# Reading a nanobody interface through its substitutions

The starting design is a nanobody (VHH) modelled against an HTH cro/C1-type domain-containing protein from the Bacteroidota/Chlorobiota group. All structures and binding effects here are computed, and none has been measured.

Target sequence: MKSFKDIIREIRLQHGKVLREVAFGTGIDQTIINKFELGERKPSRKQVEKLATFYGLDNDELIIAWKSDLLYYDLKDERLSNQILEVAEQKIKYAKTKTSQKV

Starting nanobody: QVQLVETGGGLVQPGGSLRLSCTASGFTISGSAMTWYRQAPGKQRELVAVIQKDDSDTNYTDSVRGRFTISRDNTKNMVYLQMNSLKPEDTAVYYCNVGSRRSWGQGTQVTVSS

Structure prediction before any mutation:
């Protein structure tokens, strides 16, 4: 699986863009984009969406890559990570059931 | 298939104005950042202007700021570039595109000469 930082670096190179052009097209400062590609800084949701829009990437796919990286970083050294993720999934499923009942 | 067609170029004197149009087909522009580029003879293609999904969120290269205005009409699936106070150095083929996409249309020639 490709990480968020690898996805955005690879698409930039594939499209033949330098960081300055991406900054122009997204409104994100050039030095911040460089830090995203190095994995030294975590973007906001709005910044992820602007990158996806500029690159013509699927918005949901890029958000999934970004959010899954955040979860991985939180859980990678956690011995109970699989159990934590299983319980978190059940909590999300329960919340969706309650939302559907309110409709 | 994504297609973008540029029109509205022509020959104009310095200080004049032109309005370029970009007609999109094969996709709906409302979800995309739209860009204008230009390529002068013997030079690399350069970014000129970008408009985000939000019509008010725009950016311009320094050499055109204050003279060019990018706009969009999502109901007509079109993007525009209003070019005022034209200078000889604005002479180029102008292209529109979706974000950073690498495929190009034919473009529209703008020639500014006295």
């Amino acid at each position: 699986m490709k990480s968020f930082k690898d996805i955005i670096r690879e698409i930039r190179l594939q499209h033949g863009k330098v960081l300055r052009e991406v900054a122009f097209g997204t409104g994100i400062d050039q030095t911040i984009i460089n830090k995203f590609e190095l994995g030294e800084r975590k973007p906001s949701r709005k910044q992820v969406e602007k990158l996806a829009t500029f690159y013509g990437l699927d918005n949901d796919e890029l958000i999934i890559a970004w959010k899954s990286d955040l979860l991985y970083y939180d859980l990678k050294d956690e011995r109970l990570s699989n159990q934590i993720l299983e319980v978190a999934e059940q909590k999300i499923k329960y919340a969706k059931t309650k939302t559907s009942q309110k409709v | 298939q994504v297609q973008l067609v540029e029109t509205g170029g022509g020959l104009v004197q310095p200080g004049g104005s032109l309005r370029l149009s970009c007609t999109a087909s094969g996709f709906t522009i409302s979800g995309s950042a739209m860009t204008w580029y230009r390529q002068a003879p013997g030079k690399q293609r350069e970014l000129v202007a970008v408009i985000q999904k939000d019509d008010s969120d725009t950016n311009y290269t320094d050499s055109v700021r204050g003279r060019f205005t990018i706009s969009r009409d999502n109901t007509k699936n079109m993007v525009y570039l209003q070019m005022n106070s034209l200078k000889p150095e604005d002479t180029a083929v102008y292209y529109c595109n979706v974000g950073s996409r690498r495929s190009w249309g034919q473009g529209t020639q703008v020639t500014v000469s006295s």

Numbering runs sequentially along each chain, without an antibody scheme. Residues belong to the nanobody unless marked as the target's.

Framework Leu47 lies against target Glu21 and Phe24, and Tyr37 hydrogen-bonds to target Lys17. CDR2 covers target Phe24 and Gly25 and reaches its Lys50 and Thr53. CDR3 meets the target around His15 and Phe54. Each step is compared with the baseline, the best design up to that point.

## Step 1: Arg101→Tyr

Arg101 in CDR3 only grazes target His15. What happens with an aromatic ring here?

Prediction: The variant scores below the baseline and is dropped. It has no reliable binding pose. The old contact is too faint to explain this, though arginine's charge or flexibility may matter.

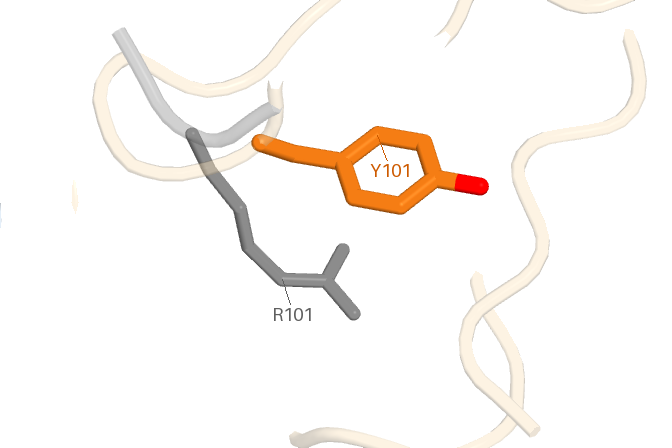
Arg101→Tyr, with no target residue near enough to draw; close-ups show old side chains in gray, new ones in orange and target residues in blue. Only one of the repeated predictions is pictured each time, with dashes for its possible hydrogen bonds; the discussion ignores those that don't recur across predictions.

## Step 2: Gly31→Phe + Lys53→Gln

Gly31 in CDR1 brushes target Thr53, and Lys53 in CDR2 rests against the same residue. How does adding a ring while removing a charge turn out?

Prediction: A large predicted loss leaves the baseline unchanged. The complex cannot be placed with confidence. Crowding by phenylalanine or the missing lysine could be responsible.

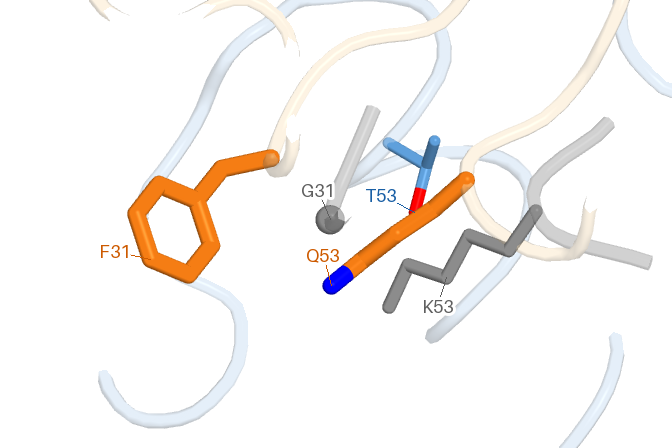
Gly31→Phe + Lys53→Gln, with target Thr53.

## Step 3: Ser32→Tyr

Ser32 in CDR1 makes marginal contact with target Thr53. What does a much larger side chain do?

Prediction: Tyr32 is predicted to strengthen binding and joins the baseline. It lies against target Gly56, where the lack of a side chain plausibly lets a flat ring approach. Elsewhere, Ala33 gains a backbone-to-backbone hydrogen bond with target Thr53, Arg101 bonds to the target's Gly56 backbone, and Tyr37 settles against target Lys17. The ring may seat the whole nanobody better.

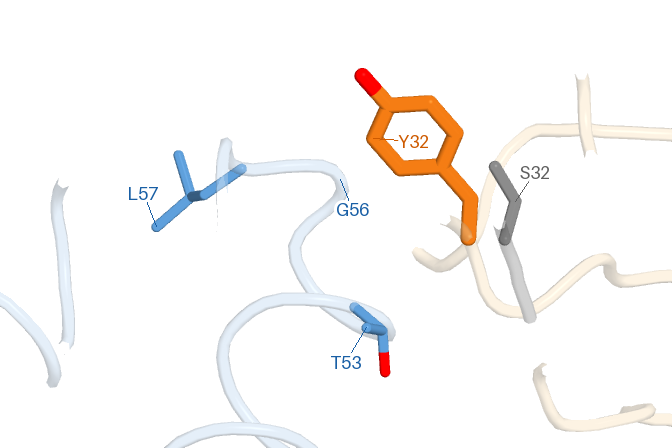
Ser32→Tyr, with target Thr53, Gly56 and Leu57.

## Step 4: Gly31→Asp + Ser100→Thr

Gly31 skims target Thr53. Ser100 in CDR3 nestles among target His15, Lys17 and Phe54, hydrogen-bonding to His15 and the Phe54 backbone through both its side chain and main chain. What follows from a new acid and an extra methyl group?

Prediction: The pair is predicted to be very harmful and is discarded. No dependable pose emerges. Threonine keeps a hydroxyl, but its branch may disturb this close fit; Asp31 could also contribute.

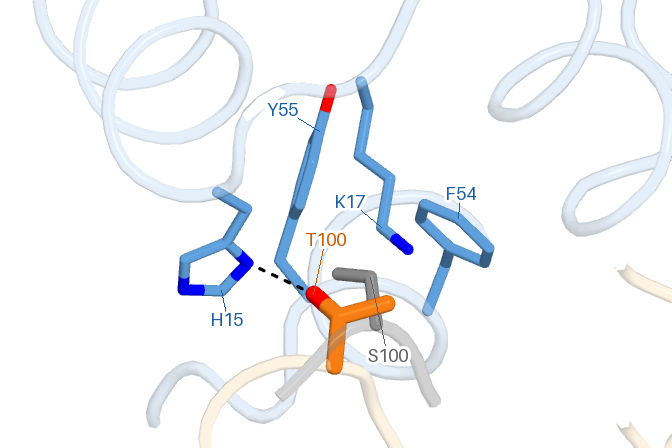
Ser100→Thr, with target His15, Lys17, Phe54 and Tyr55.

## Step 5: Gly31→Leu

Gly31 still has only its faint contact with target Thr53. How does leucine fare here?

Prediction: It scores above the baseline and is kept. Leu31 touches target Thr53 just as lightly, so contacts do not explain the gain. Replacing glycine might restrain the loop.

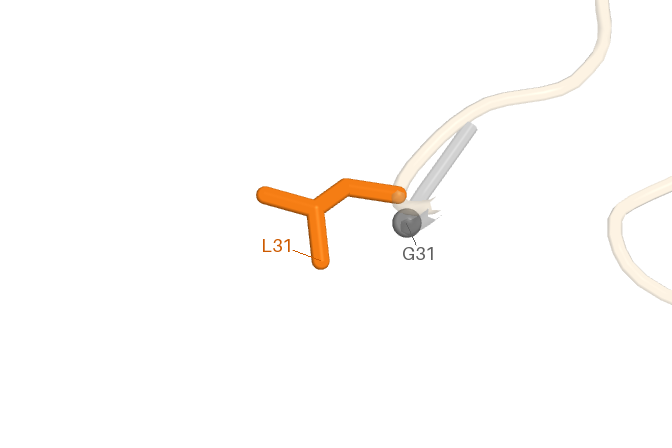
Gly31→Leu, with no target residue near enough to draw.

## Step 6: Val50→Asn + Gln52→Trp

In CDR2, Val50 sits against target Phe24 and Gly25, while Gln52 hydrogen-bonds to that glycine's backbone. What comes of making one polar and the other aromatic?

Prediction: Binding is predicted to weaken sharply, so the baseline stays. The pose becomes uncertain. Asparagine probably suits the nonpolar patch poorly, and tryptophan may be too bulky to keep glutamine's bond, but their effects cannot be separated.

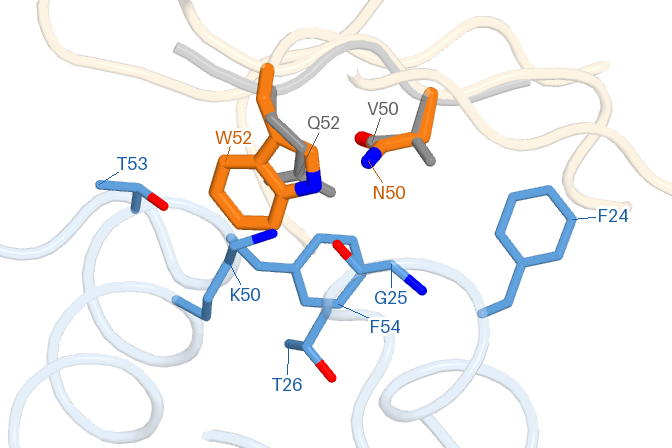
Val50→Asn + Gln52→Trp laid onto the earlier pose, with target residues including Phe24, Gly25 and Phe54.

## Step 7: Asp57→Glu + Arg102→Pro

Asp57 in CDR2 forms a salt bridge with target Lys50. Arg102 in CDR3 leans on target His15 and hydrogen-bonds to the target's Gln14 backbone. What do a longer acid and a rigid ring do?

Prediction: Together they are predicted to be helpful, and both carry forward. Glu57 keeps the salt bridge, while Pro102 stays against target His15 without the bond to Gln14. That bond seems dispensable. The gain could come from glutamate's reach, a stiffer CDR3 or both.

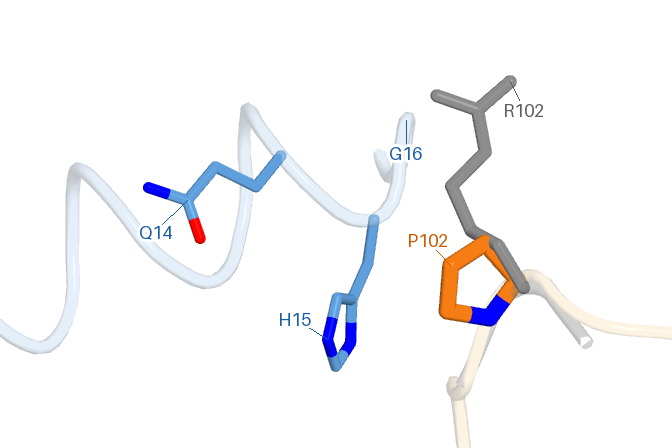
Arg102→Pro, with target Gln14, His15 and Gly16.

## Step 8: Leu31→Asn

Leu31 makes slight contact with target Thr53. Does a polar side chain of similar size change anything?

Prediction: The substitution is predicted to be harmless but no improvement, so Leu31 stays. Asn31 makes the same slight contact, suggesting that leucine's advantage over glycine does not depend on hydrophobicity.

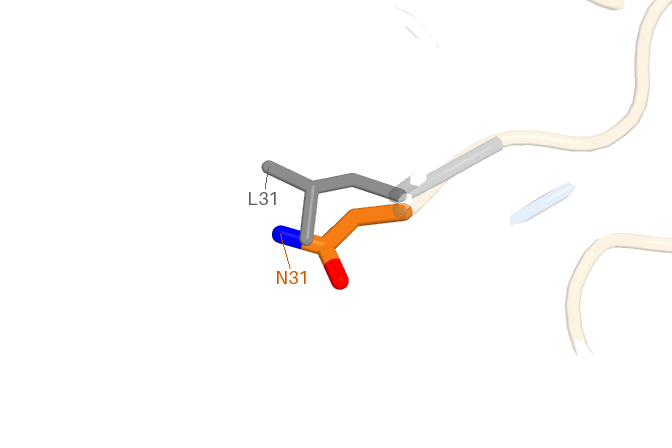
Leu31→Asn, with no target residue near enough to draw.

## Step 9: Thr28→Ser + Leu31→Asn

Thr28 in CDR1 has no lasting contact with the target, and Leu31 grazes target Thr53. What happens when both change?

Prediction: The variant scores about level with the baseline and is not adopted. Ser28 remains uninvolved, and Asn31 only skims target Thr53. Asn59 regains the contact with target Phe24 that accompanied its hydrogen bond at the start, without evident benefit.

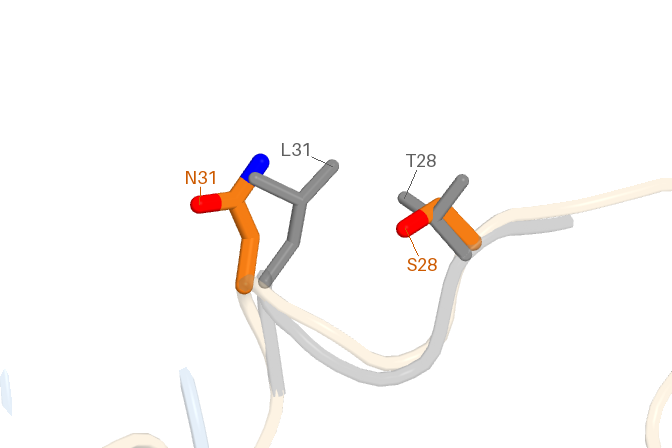
Thr28→Ser + Leu31→Asn, with no target residue near enough to draw.

## Step 10: Gly99→Ser

Gly99 in CDR3 lightly touches target Phe54. What is the effect of a small side chain here?

Prediction: The predicted loss is large, and Gly99 stays. The model finds no convincing pose. There may be no room for a side chain, or the loop may need a backbone shape that favors glycine. A residue with little contact can still matter greatly.

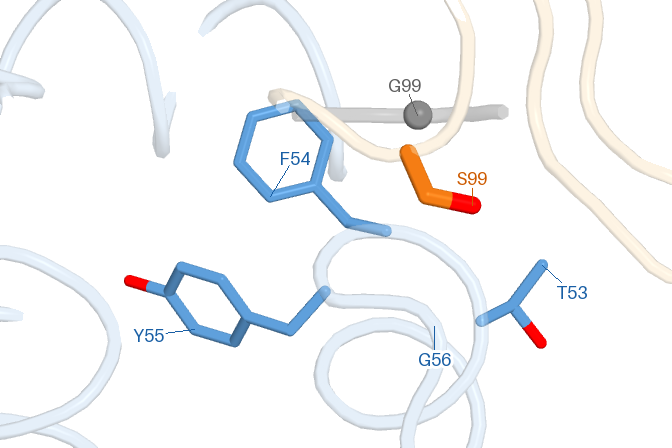
Gly99→Ser, with target Thr53, Phe54, Tyr55 and Gly56.

## Step 11: Leu31→Asn + Ser56→Ile

Leu31 brushes target Thr53, while Ser56 in CDR2 makes no consistent contact. How does exchanging their polar and nonpolar characters play out?

Prediction: Predicted binding is essentially unchanged, as is the baseline. Asn31 keeps the faint contact, and Asn59 again rests against target Phe24. Ile56 does not engage the target, which probably explains why it is tolerated.

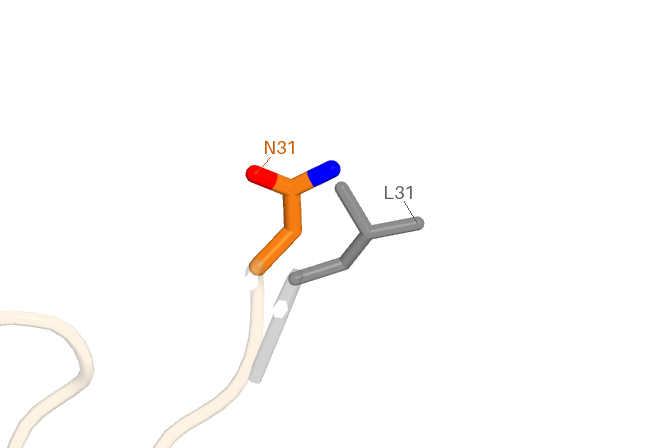
Leu31→Asn, with no target residue near enough to draw.

## Step 12: Thr35→Trp + Gly99→Leu

Thr35 in CDR1 and Gly99 both lie at the edge of contact with target Phe54. What do large hydrophobic side chains do beside that ring?

Prediction: The variant scores far below the baseline and is set aside. Its pose is unreliable. Losing Gly99 could be enough, given the serine result, so tryptophan's own effect is unknown.

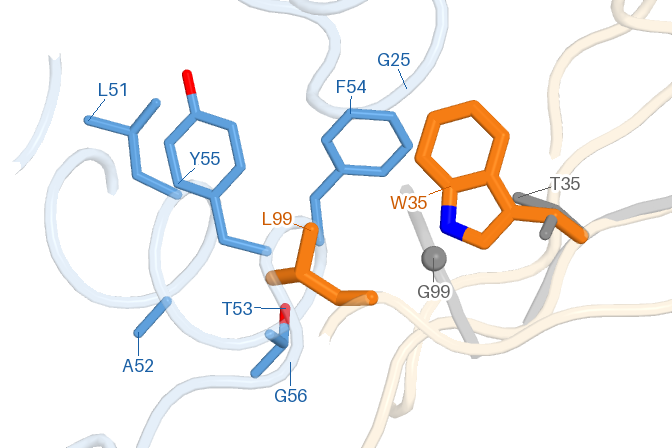
Thr35→Trp + Gly99→Leu laid onto the earlier pose, with target residues including Gly25, Thr53 and Phe54.

## Step 13: Gly99→Arg + Arg101→Gln

Gly99 grazes target Phe54, and Arg101 lies along target Gly56, bonding to its backbone. What if the arginine moves along the loop?

Prediction: This is predicted to weaken binding greatly and is not kept. The nanobody takes a different pose, with Arg99 against target Asp58 and Gln101 making no stable contact. The original arrangement probably cannot accommodate Arg99, and losing Arg101 may add to the cost.

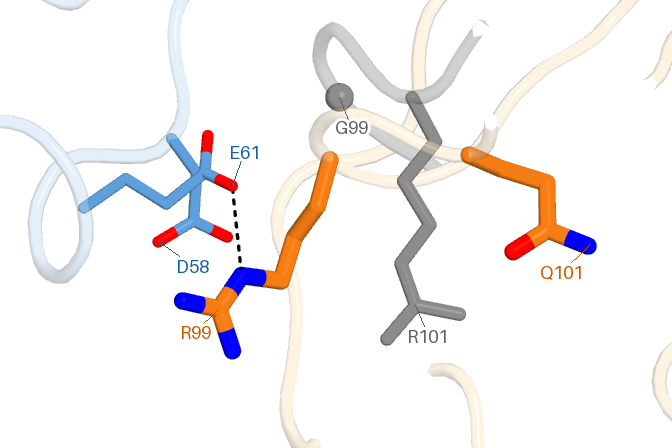
Gly99→Arg + Arg101→Gln, with the old binder laid onto the new pose beside target Asp58 and Glu61.

## Step 14: Glu57→Gln + Ser100→Ile

Glu57 pairs with target Lys50, and Ser100 hydrogen-bonds to target His15 and Phe54. How does the design respond without that charge and hydroxyl?

Prediction: A heavy predicted loss keeps the baseline in place. No trustworthy pose remains. Glutamine cannot form a salt bridge, and isoleucine adds a branch while giving up serine's side-chain bonding. Either could account for the result.

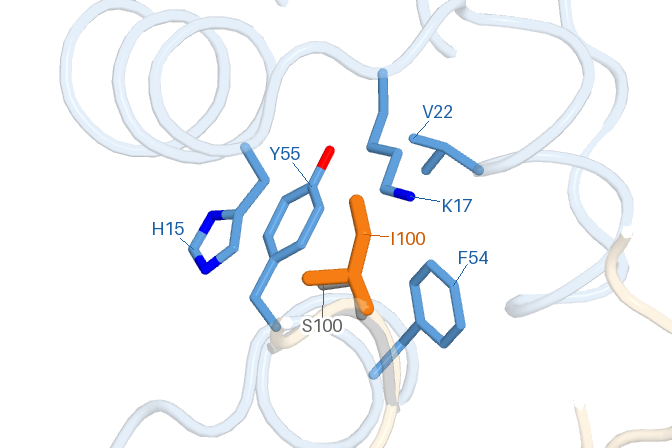
Ser100→Ile, with target residues including His15, Lys17 and Phe54.

## Step 15: Gly99→Leu + Arg101→His

Gly99 sits lightly against target Phe54, while Arg101 bonds to the backbone of target Gly56. How do leucine and histidine compare?

Prediction: They are predicted to be strongly harmful and are dropped. The binding geometry is unresolved. This fits the apparent need for glycine at 99, and histidine may also be too short to replace arginine.

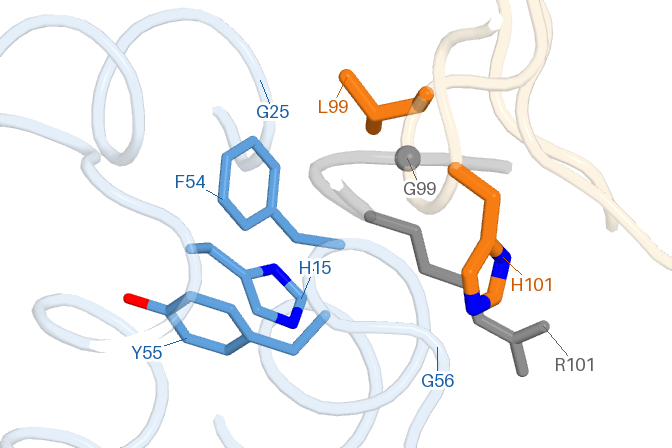
Gly99→Leu + Arg101→His, with target residues including His15, Phe54 and Gly56.

## Step 16: Tyr32→Gln + Asn59→Met

Tyr32 covers target Gly56, and Asn59 in CDR2 hydrogen-bonds to the backbone of target Phe24. What happens with flexible side chains at both positions?

Prediction: The pair scores far below the baseline, which stands. The model cannot settle on a pose. Glutamine lacks tyrosine's ring and methionine lacks asparagine's amide, so either end of the interface may suffer.

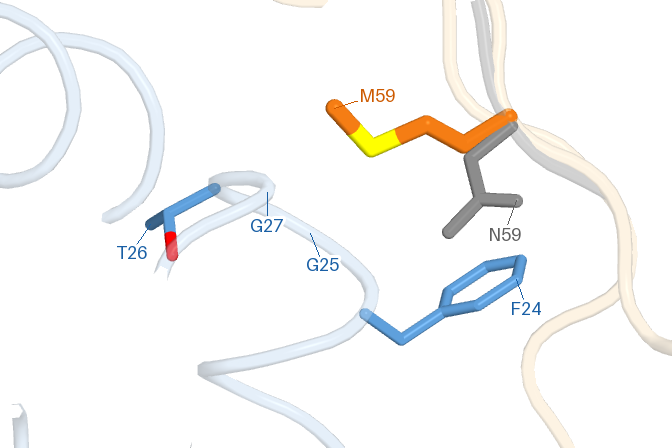
Asn59→Met, with target Phe24, Gly25, Thr26 and Gly27.

## Step 17: Thr28→Ser + Asp55→Gly

Neither Thr28 in CDR1 nor Asp55 in CDR2 holds a persistent contact with the target. What does shrinking both do?

Prediction: The result is a predicted gain, and both enter the baseline. Neither new residue engages the target. Asn59 rests against target Phe24, but it also does so in neutral variants, so contacts leave the gain unexplained. Gly55 might ease the CDR2 turn, though it is never tested alone.

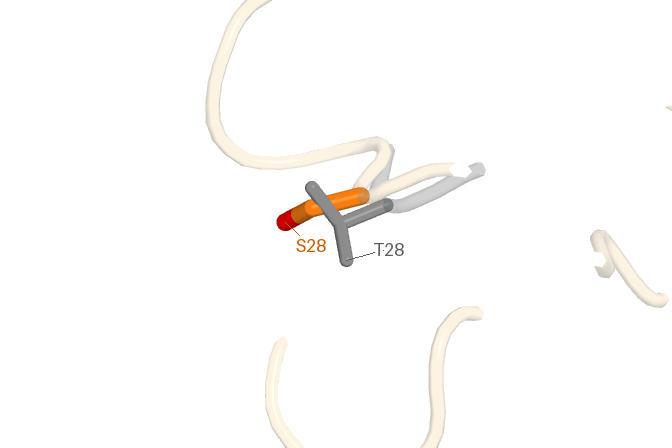
Thr28→Ser, with no target residue near enough to draw.

## Step 18: Asn59→Ile

Asn59 both lies against target Phe24 and hydrogen-bonds to its backbone. How does a purely hydrophobic side chain fare?

Prediction: Isoleucine is predicted to weaken binding severely, so Asn59 stays. The pose is no longer credible. Like methionine, isoleucine cannot supply the side-chain hydrogen bond, which probably matters more here than extra nonpolar surface.

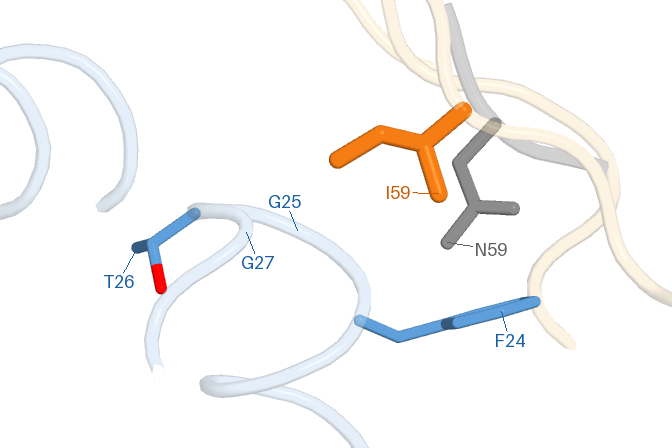
Asn59→Ile, with target Phe24, Gly25, Thr26 and Gly27.

## The resulting design

The best design comes from step 17 and carries Thr28→Ser + Gly31→Leu + Ser32→Tyr + Asp55→Gly + Asp57→Glu + Arg102→Pro. It scores far above the start, and its predicted interface is confident.

Final nanobody: QVQLVETGGGLVQPGGSLRLSCTASGFSISLYAMTWYRQAPGKQRELVAVIQKDGSETNYTDSVRGRFTISRDNTKNMVYLQMNSLKPEDTAVYYCNVGSRPSWGQGTQVTVSS

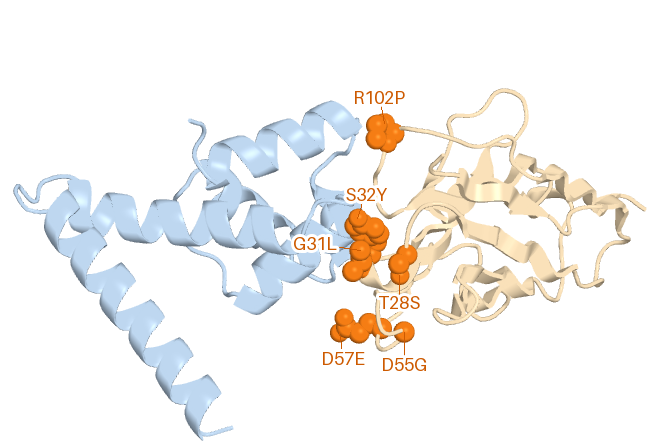
The final complex, with the target pale blue, the binder pale orange and side chains that differ from the start as orange spheres.

## What this target wants from a binder

Around the target's helical Phe24 and Gly25, the predictions favor nonpolar Leu47 and Val50 alongside the amides Gln52 and Asn59, which bond to the target backbone. The evidence is clearest for Asn59. An acid at 57 pairs with target Lys50, while Lys53 and the Ala33 backbone meet target Thr53.

At the target's Gly56 loop, they favor aromatic Tyr32 and the long hydrogen-bond donor Arg101. Near target His15, Lys17 and Phe54, they favor glycine at 99 and a small hydroxyl at 100, flanked by Tyr37 and Pro102. Position 31 accepts leucine or asparagine, and positions 28 and 56 tolerate the substitutions tried.

The predictions argue most directly against a side chain at 99, a hydrophobic replacement for Asn59 and tyrosine at 101. Branching at 100, neutralizing 57 and altering 50 or 52 also look risky, although those substitutions appear only in pairs.